The starting design is a 79-residue helical minibinder that lays its first two helices against an enoyl-CoA hydratase from Streptomyces.

Target sequence: MSTDPVRIVRHPDGVVELRLDDPGRGNALDLTTAEALRDRAFEVAADPGGAVLLRAPGGSFCVGGDLRSFTGRGAQTGAYVHAVASAAHTAIQALYELPVPLVTAVSGAAAGGGIGLALVGDIVLAARSARFRLAYTAIGLTPDCGASWFLPRLVGPRRAADLILTNRVLTGDDAERWGLVSRCVDDGELDETAHRTATGLAAGATDALRAAKGLLRAGAGDDLRRHLAEEARSIAALADGREAQDRMASFLAPKSVS

Starting design: SPWASREDADEAVELLFEMMDAFMETMHRLENSDDEDDAEENEEKREEAHEIYDEFMEAYANGDDPDDLRDLLDEMRAI

Predicted starting complex, target first:
């Protein structure tokens, strides 16, 4: 029987699901799991379909670094943690750079490195019972997996400091209110809502969605003048394309009576 | 969510964080235990802590009743 902690499921509706599938360990990141995540992220990036869905069955998203693997290593602890972080960070980069929309569905715990993995999505959905905790400084470590980069950009520097320095637990409802996640939904509706969101993106105007995501990523570091130039170039290129012309024509056509 | 109610799901996730904390506190205490006469007993306790942690994580993944999860947390804290 397969013991692969990270799986790819390719759905017929154009959604490619990246599944954290080690629920008995809370999808904890040891070296094996982090390398599997990296390898599956590369595999998804090579053939991402129309949209990607990142989710985890079994009640938690990702509890962060594997606490069992961090104990008992003596002087080799730093080297081991660095290897885990390097593999996980490679996966984060690949997921962040996906050319299609990425939807992340978070239920249960997202802690430590699991925070960064949750936040890499373009659209992040959380169950109301979801809980977010950085936890790094409680065990004498510092944030990784992009957490110190994502948090101030998503919630502002004061809330980011609160989360990182105090390790307070943030609920799914508060995560939505703070802007950490896109939406908070009832627990029983999370899987359906996440899949429906990804399906809608996969069925949408794929060229336009890919370009729009590109503009969002480019704008993170650019000044407004340079960014306006990129927007103008992109919208003009898309307007010349067959997809946009067909959709505009379809939108303007009289509604058929069939 | 493997739990039927929002209340149970909330409780289960809180217990998960408590177990993670209890495991690290227990392992830290046992690693910093100083009496060489206790070394074999502390090794047995570290193994027990790992076993209880693994049992908790499996029970959590299976959607077990929060009362059962709390019993395992109590066992960890008793080490």
């Amino acid at each position: 029987m397969s013991t692969d902690p990270v799986r790819i499921v390719r759905h017929p509706d154009g959604v490619v699901e990246l599944r954290l599938d080690d629920p008995g360990r809370g999808n904890a990141l040891d070296l094996t799991t982090a390398e599997a995540l990296r390898d599956r992220a590369f595999e998804v990036a090579a053939d991402p379909g129309g949209a990607v869905l990142l989710r985890a069955p079994g009640g938690s998203f990702c509890v962060g670094g594997d606490l069992r693997s961090f104990t008992g290593r003596g002087a080799q602890t730093g080297a081991y943690v660095h290897a885990v972080a390097s593999a996980a960070h490679t996966a984060i980069q690949a997921l962040y750079e996906l050319p299609v929309p990425l939807v992340t569905a978070v239920s249960g715990a997202a802690a430590g490195g699991g925070i960064g993995l949750a936040l890499v999505g373009d659209i992040v959905l959380a169950a109301r019972s979801a809980r977010f905790r950085l936890a790094y400084t409680a065990i004498g470590l510092t944030p990784d997996c992009g957490a110190s980069w994502f948090l101030p950009r998503l919630v502002g520097p004061r809330r980011a400091a609160d989360l990182i320095l105090t390790n307070r637990v943030l609920t799914g409802d508060d995560a939505e209110r703070w802007g950490l996640v896109s939406r908070c939904v009832d627990d029983g509706e999370l899987d359906e809502t996440a899949h429906r969101t990804a399906t809608g993106l996969a069925a949408g105007a794929t060229d336009a969605l890919r370009a729009a995501k590109g503009l969002l990523r480019a704008g993170a570091g650019d000044d407004l003048r340079r960014h306006l130039a990129e927007e103008a170039r992109s919208i003009a290129a898309l307007a010349d394309g067959r997809e946009a012309q067909d959709r505009m024509a379809s939108f303007l056509a009289p509604k058929s009576v069939s | 969510s493997p739990w039927a109610s929002r209340e149970d799901a909330d409780e289960a996730v809180e217990l998960l964080f408590e177990m993670m904390d209890a495991f690290m506190e227990t392992m830290h205490r046992l690693e910093n235990s100083d009496d060489e006469d206790d070394a074999e007993e502390n090794e047995e306790k570290r193994e027990e802590a790992h076993e209880i942690y693994d049992e908790f994580m499996e029970a959590y993944a299976n959607g077990d009743d929060p009362d059962d999860l709390r019993d395992l947390l109590d066992e960890m804290r008793a080490i």

All structures here are computed, and each change in binding is a model's estimate of the interface, not a measurement.

Along binder helix 1, V13 and F17 rest on a target patch around A109 and R131, while D10 and D21 form salt bridges with target R131 and R133. Further on, binder M20, F23, M24 and M27 cover target V63, L67, R68, T71 and I139. Helix 2 meets target R68 and the loops around P23 and G59. Edits always refer to the binder, and each round starts from the parent, the best design so far.

Round 1 makes the helix 2 edit M57E, which is predicted to be harmful. The methionine lay against target R25, whereas the glutamate forms a salt bridge with target R68, and binder A61 loses contact with target P23. The new charge pair apparently does not repay the lost packing.

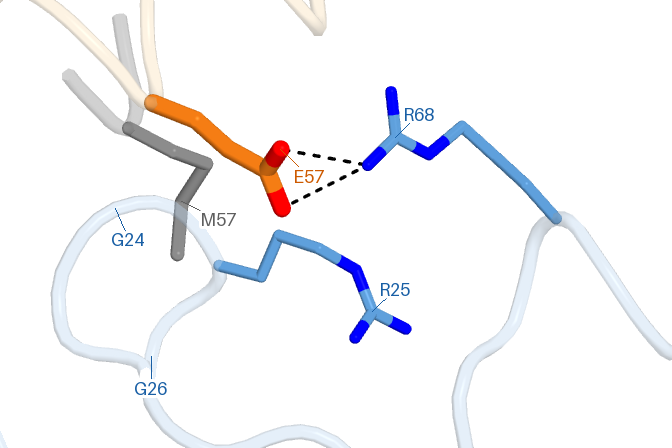
M57E near target G24, R25, G26 and R68, with the old side chain gray, the new one orange and target residues blue. Dashes in these pictures mark polar contacts in a single prediction; a bond that most other predictions lack is treated as absent in the text.

Round 2 combines P2L, R6E and H50L, and the variant is expected to be a stronger binder. In the N-terminal loop, leucine reaches target G58 as well as G59. On helix 1, R6 paired with target D173 but sat near the like charge of R128. The glutamate instead hydrogen bonds to the backbone of target D187, although it too has like charges nearby, in D186 and D187. On helix 2, L50 keeps the histidine's contact with target R68, while elsewhere binder F17 loses target V169. No edit can be credited alone, and all three enter the parent.

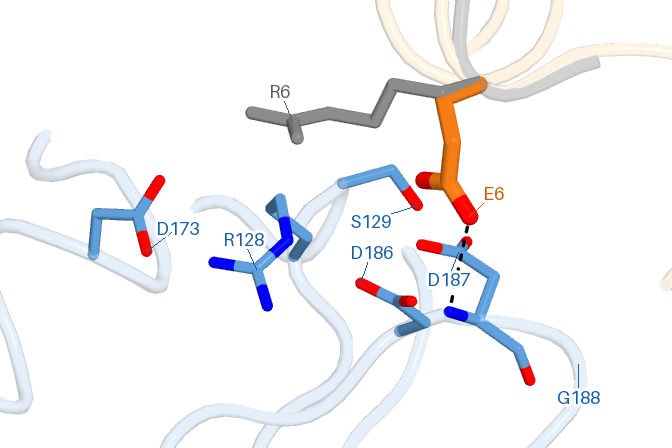
R6E with target R128, S129, D173, D186, D187 and G188.

Round 3 tries L2Q, F17W and R46K, which together come out far behind in the prediction. The model cannot place this variant reliably, so its new contacts are unknown. In the parent, R46 on helix 2 has no consistent contact, L2 lies on the target's glycine loop, and F17 sits among target A109, A111, R131 and R133. Tryptophan may be too large for that site, but it is not tested alone.

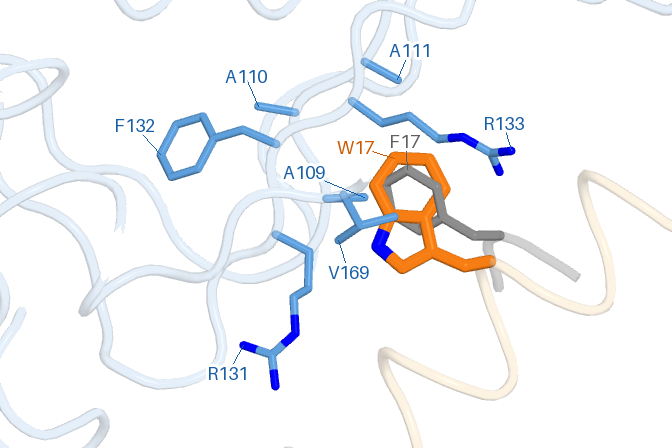
F17W among target A109, A110, A111, R131, F132, R133 and V169.

With E31Q, Y53H and A61K, round 4 is expected to give a much weaker binder. Its binding position is again uncertain. In the parent, E31 on helix 1 only grazes target T71, while on helix 2, Y53 leans on target R68 and A61 on P23. A long lysine could crowd the proline's loop, or the smaller histidine could cover the arginine less well.

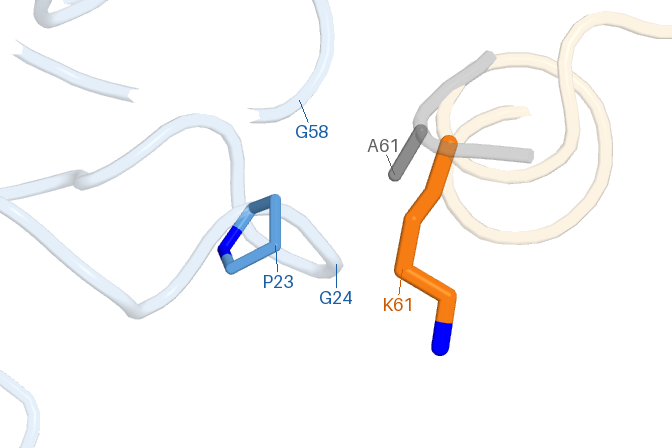
A61K beside target P23, G24 and G58.

Round 5 introduces F17W, D21E and D54E, a set predicted to be very harmful. No dependable complex emerges. The aspartates, on helices 1 and 2, formed salt bridges with target R133 and R68 respectively, and glutamate keeps their charge but adds length. The recurrence of F17W puts the larger ring under suspicion without clearing the other edits.

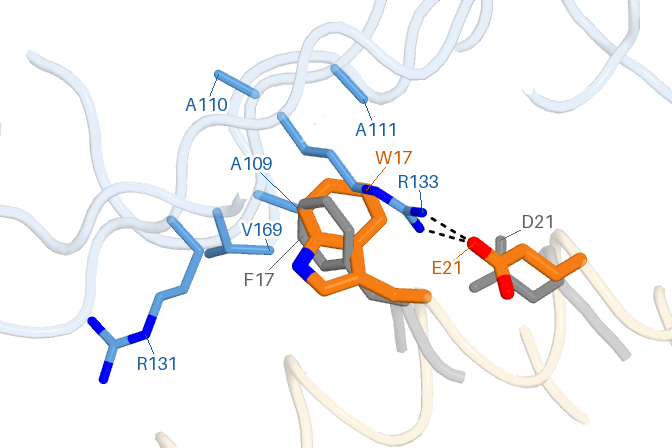
F17W and D21E with target A109, A110, A111, R131, R133 and V169.

In round 6, V13Q, Y53M and A61E leave the design far behind in the prediction. The model finds no convincing placement. V13 had rested on target G108 and R131, so a longer, polar glutamine may fit poorly there. The variant also removes the ring beside target R68 and puts a charge next to P23, and these effects cannot be separated.

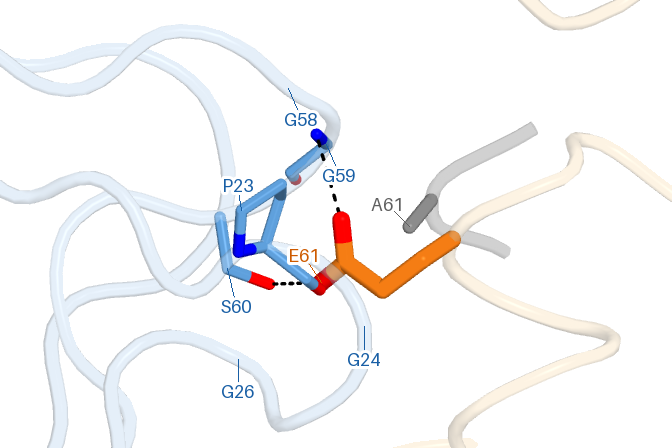
A61E with target P23, G24, G26, G58, G59 and S60.

Round 7 brings together L2K, E31D and Y53L, and a much weaker binder is expected. The lysine keeps target G58 but loses G59, the aspartate gives up a marginal contact with T71, and the leucine still lies against R68. Binder V13 and F17 even gain target A109 and V169, respectively. These modest shifts do not explain so large a drop.

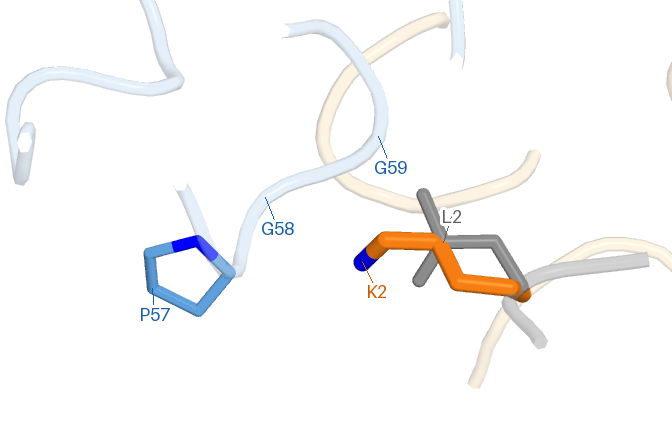
L2K beside target P57, G58 and G59.

Round 8 tests A61V alone, and it is predicted to be very harmful. Where alanine fitted against target P23, valine leaves the model unable to settle on a complex. The likely reading is that this part of helix 2 lies too close to the target loop to accept a branched side chain. Lack of room would also fit the lysine and glutamate variants.

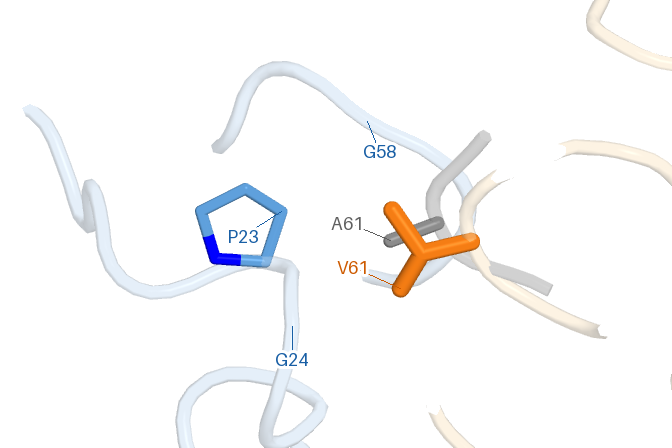
A61V facing target P23, G24 and G58.

Round 9 combines M27L, E31R and A61V, which come out far behind in the prediction. M27 and, more faintly, E31 had touched target T71, but the variant has no trustworthy placement to compare. Since A61V alone has a similar effect, little can be learned about the two helix 1 edits.

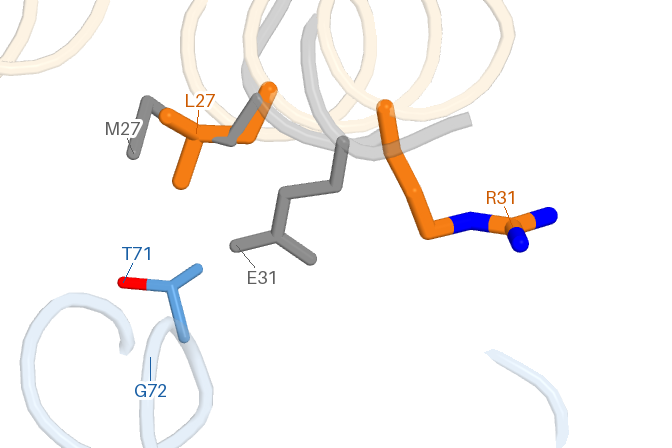
E31R and M27L near target T71 and G72, with the variant superimposed on the parent's pose.

The round 10 edit, D10E on helix 1, is predicted to be helpful. Glutamate keeps the aspartate's salt bridge with target R131 and its contact with S129, and now also packs against the arginine. Binder V13 gains target A109, and F17 regains V169. The extra methylene plausibly lets the charge pair form with the helix better seated. D10E is carried forward.

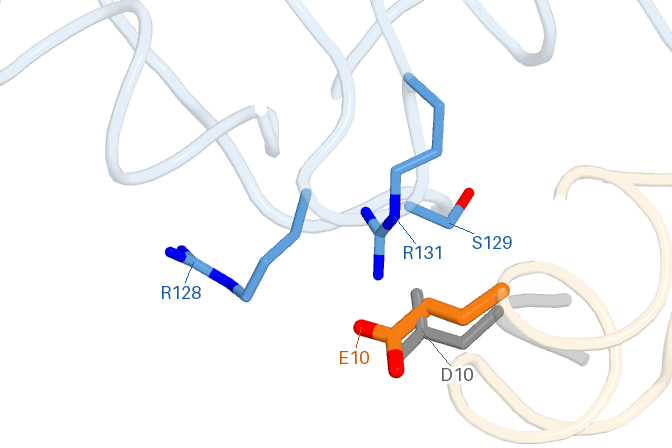
D10E with target R128, S129 and R131.

Round 11 applies E18Q, Y60H and A61G, and the variant comes out ahead in the prediction. Position 18 on helix 1 has no regular contact before or after. H60 stays against target G59 but lacks the tyrosine's hydrogen bonds to that backbone and to target S60, while G61 only brushes target P23, G58 and G59. Binder E58 gains a backbone-to-backbone hydrogen bond with target G24, and M57 reaches V63, although L2 loses target G59 and F17 loses A111. Smaller side chains may let helix 2 settle closer, but no edit is isolated. All three join the parent.

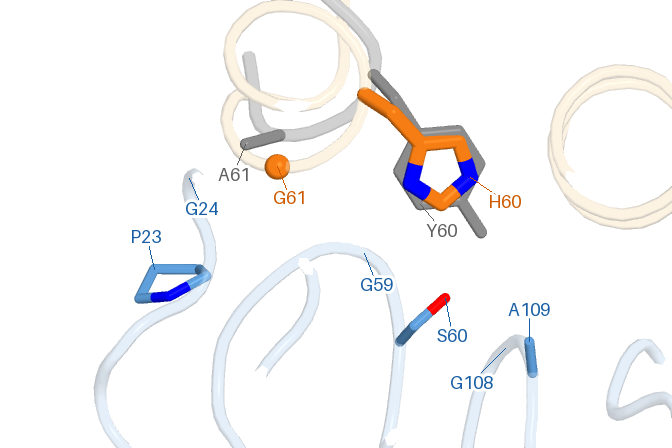
Y60H and A61G with target P23, G24, G59, S60, G108 and A109.

Round 12 reverses a helix 2 charge with E58R, which is predicted to be harmless but no improvement. The hydrogen bond to target G24 persists. It is made by the backbone, which probably explains why the side chain matters little. The parent keeps E58.

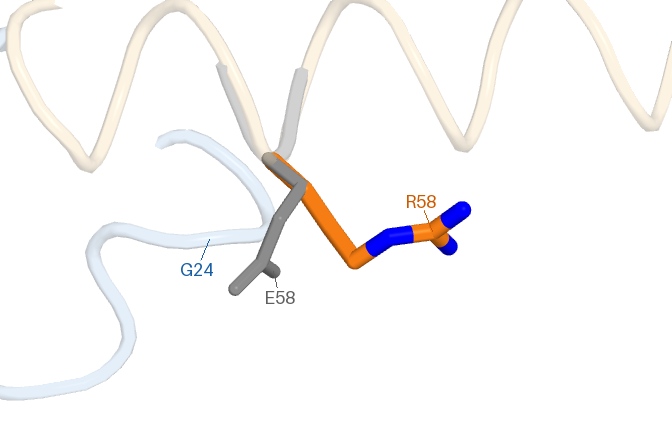
E58R next to target G24.

After L2M, F17I and F23Q in round 13, the design is expected to be a weaker binder. Methionine still meets target G58, but isoleucine only skims the A109, R131, R133 and V169 surface that phenylalanine covered, and glutamine no longer holds L67 or R68. Binder E10 loses its salt bridge, M20 loses target L67 and M27 loses T71, while E14 gains contact with R131. Removing both rings seems to loosen helix 1, though the blame cannot be divided.

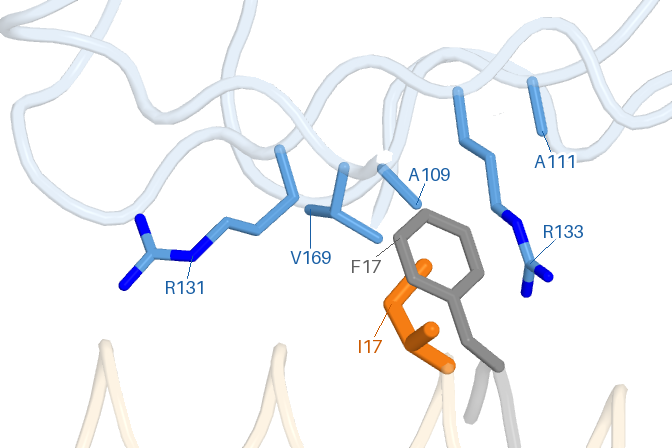
F17I among target A109, A111, R131, R133 and V169.

Round 14 makes L2R, E31Q and M57F, and the variant falls behind in the prediction. Arginine keeps the contact with target G58, and glutamine loses a faint touch on T71 and G72. F57 adds target G26 to the methionine's R25 and V63, and binder L16 also reaches V63. The added packing brings no net benefit, and the contacts do not show why.

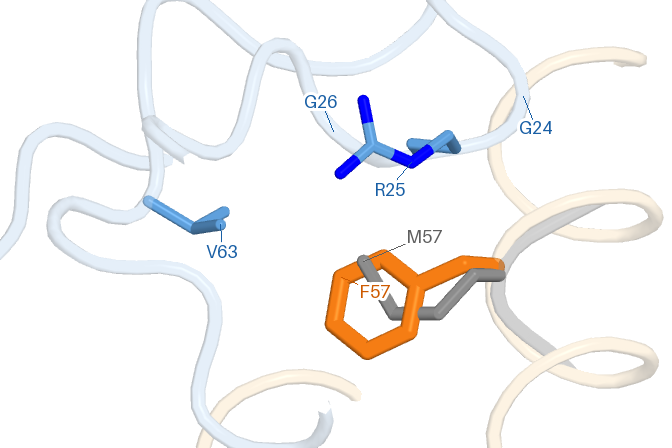
M57F with target G24, R25, G26 and V63.

In round 15, E75Q comes out about level in the prediction. This helix 3 position makes no lasting target contact with either side chain, consistent with its charge mattering little. The parent is unchanged.

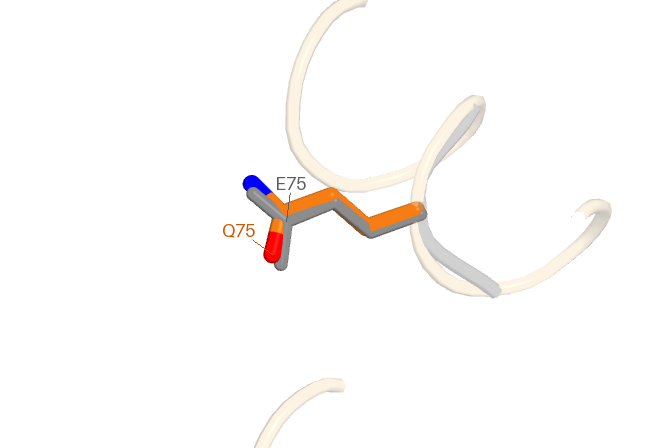
E75Q, with no target residue close enough to draw.

The best design is the round 11 variant, carrying P2L, R6E, D10E, E18Q, H50L, Y60H and A61G. Its interface is modelled with confidence, and it is expected to be a much stronger binder than the starting design.

Final design: SLWASEEDAEEAVELLFQMMDAFMETMHRLENSDDEDDAEENEEKREEALEIYDEFMEAHGNGDDPDDLRDLLDEMRAI

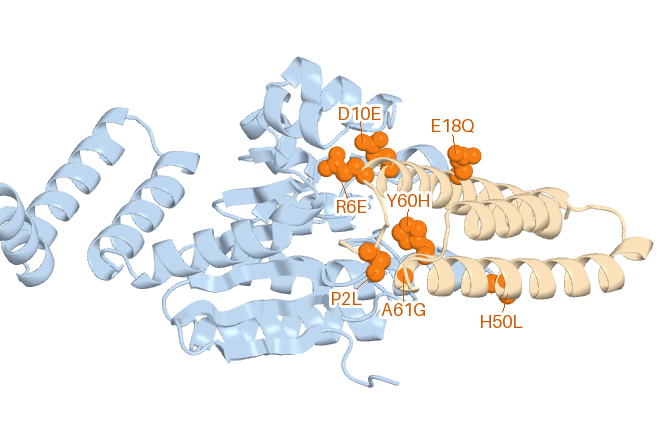
The whole final complex, with the target pale blue, the binder pale orange and side chains that differ from the start as orange spheres.

For this target, the predictions favor a binder whose first helix combines nonpolar packing with acidic partners for arginines. Binder V13 and F17 cover the patch around target A109, flanked by E10 and E14 pairing with target R131 and D21 with R133. At position 10, glutamate is preferred to aspartate. Binder M20, F23, M24 and M27 supply hydrophobic cover from target V63 to T71 and at I139. Near the N-terminus, binder L2 against target G58 and E6 at the D187 backbone are favored as a set with L50.

On helix 2, binder L50 and D54 hold target R68, position 57 suits methionine better than glutamate, and position 61 appears to need alanine or glycine so that the backbone can approach the target loops. Binder positions 58 and 75 tolerate the charge changes tried. The predictions argue most directly against added bulk at 61 and an acid at 57. Replacing binder F17, F23 or Y53 also looks risky, although that evidence comes only from combined edits.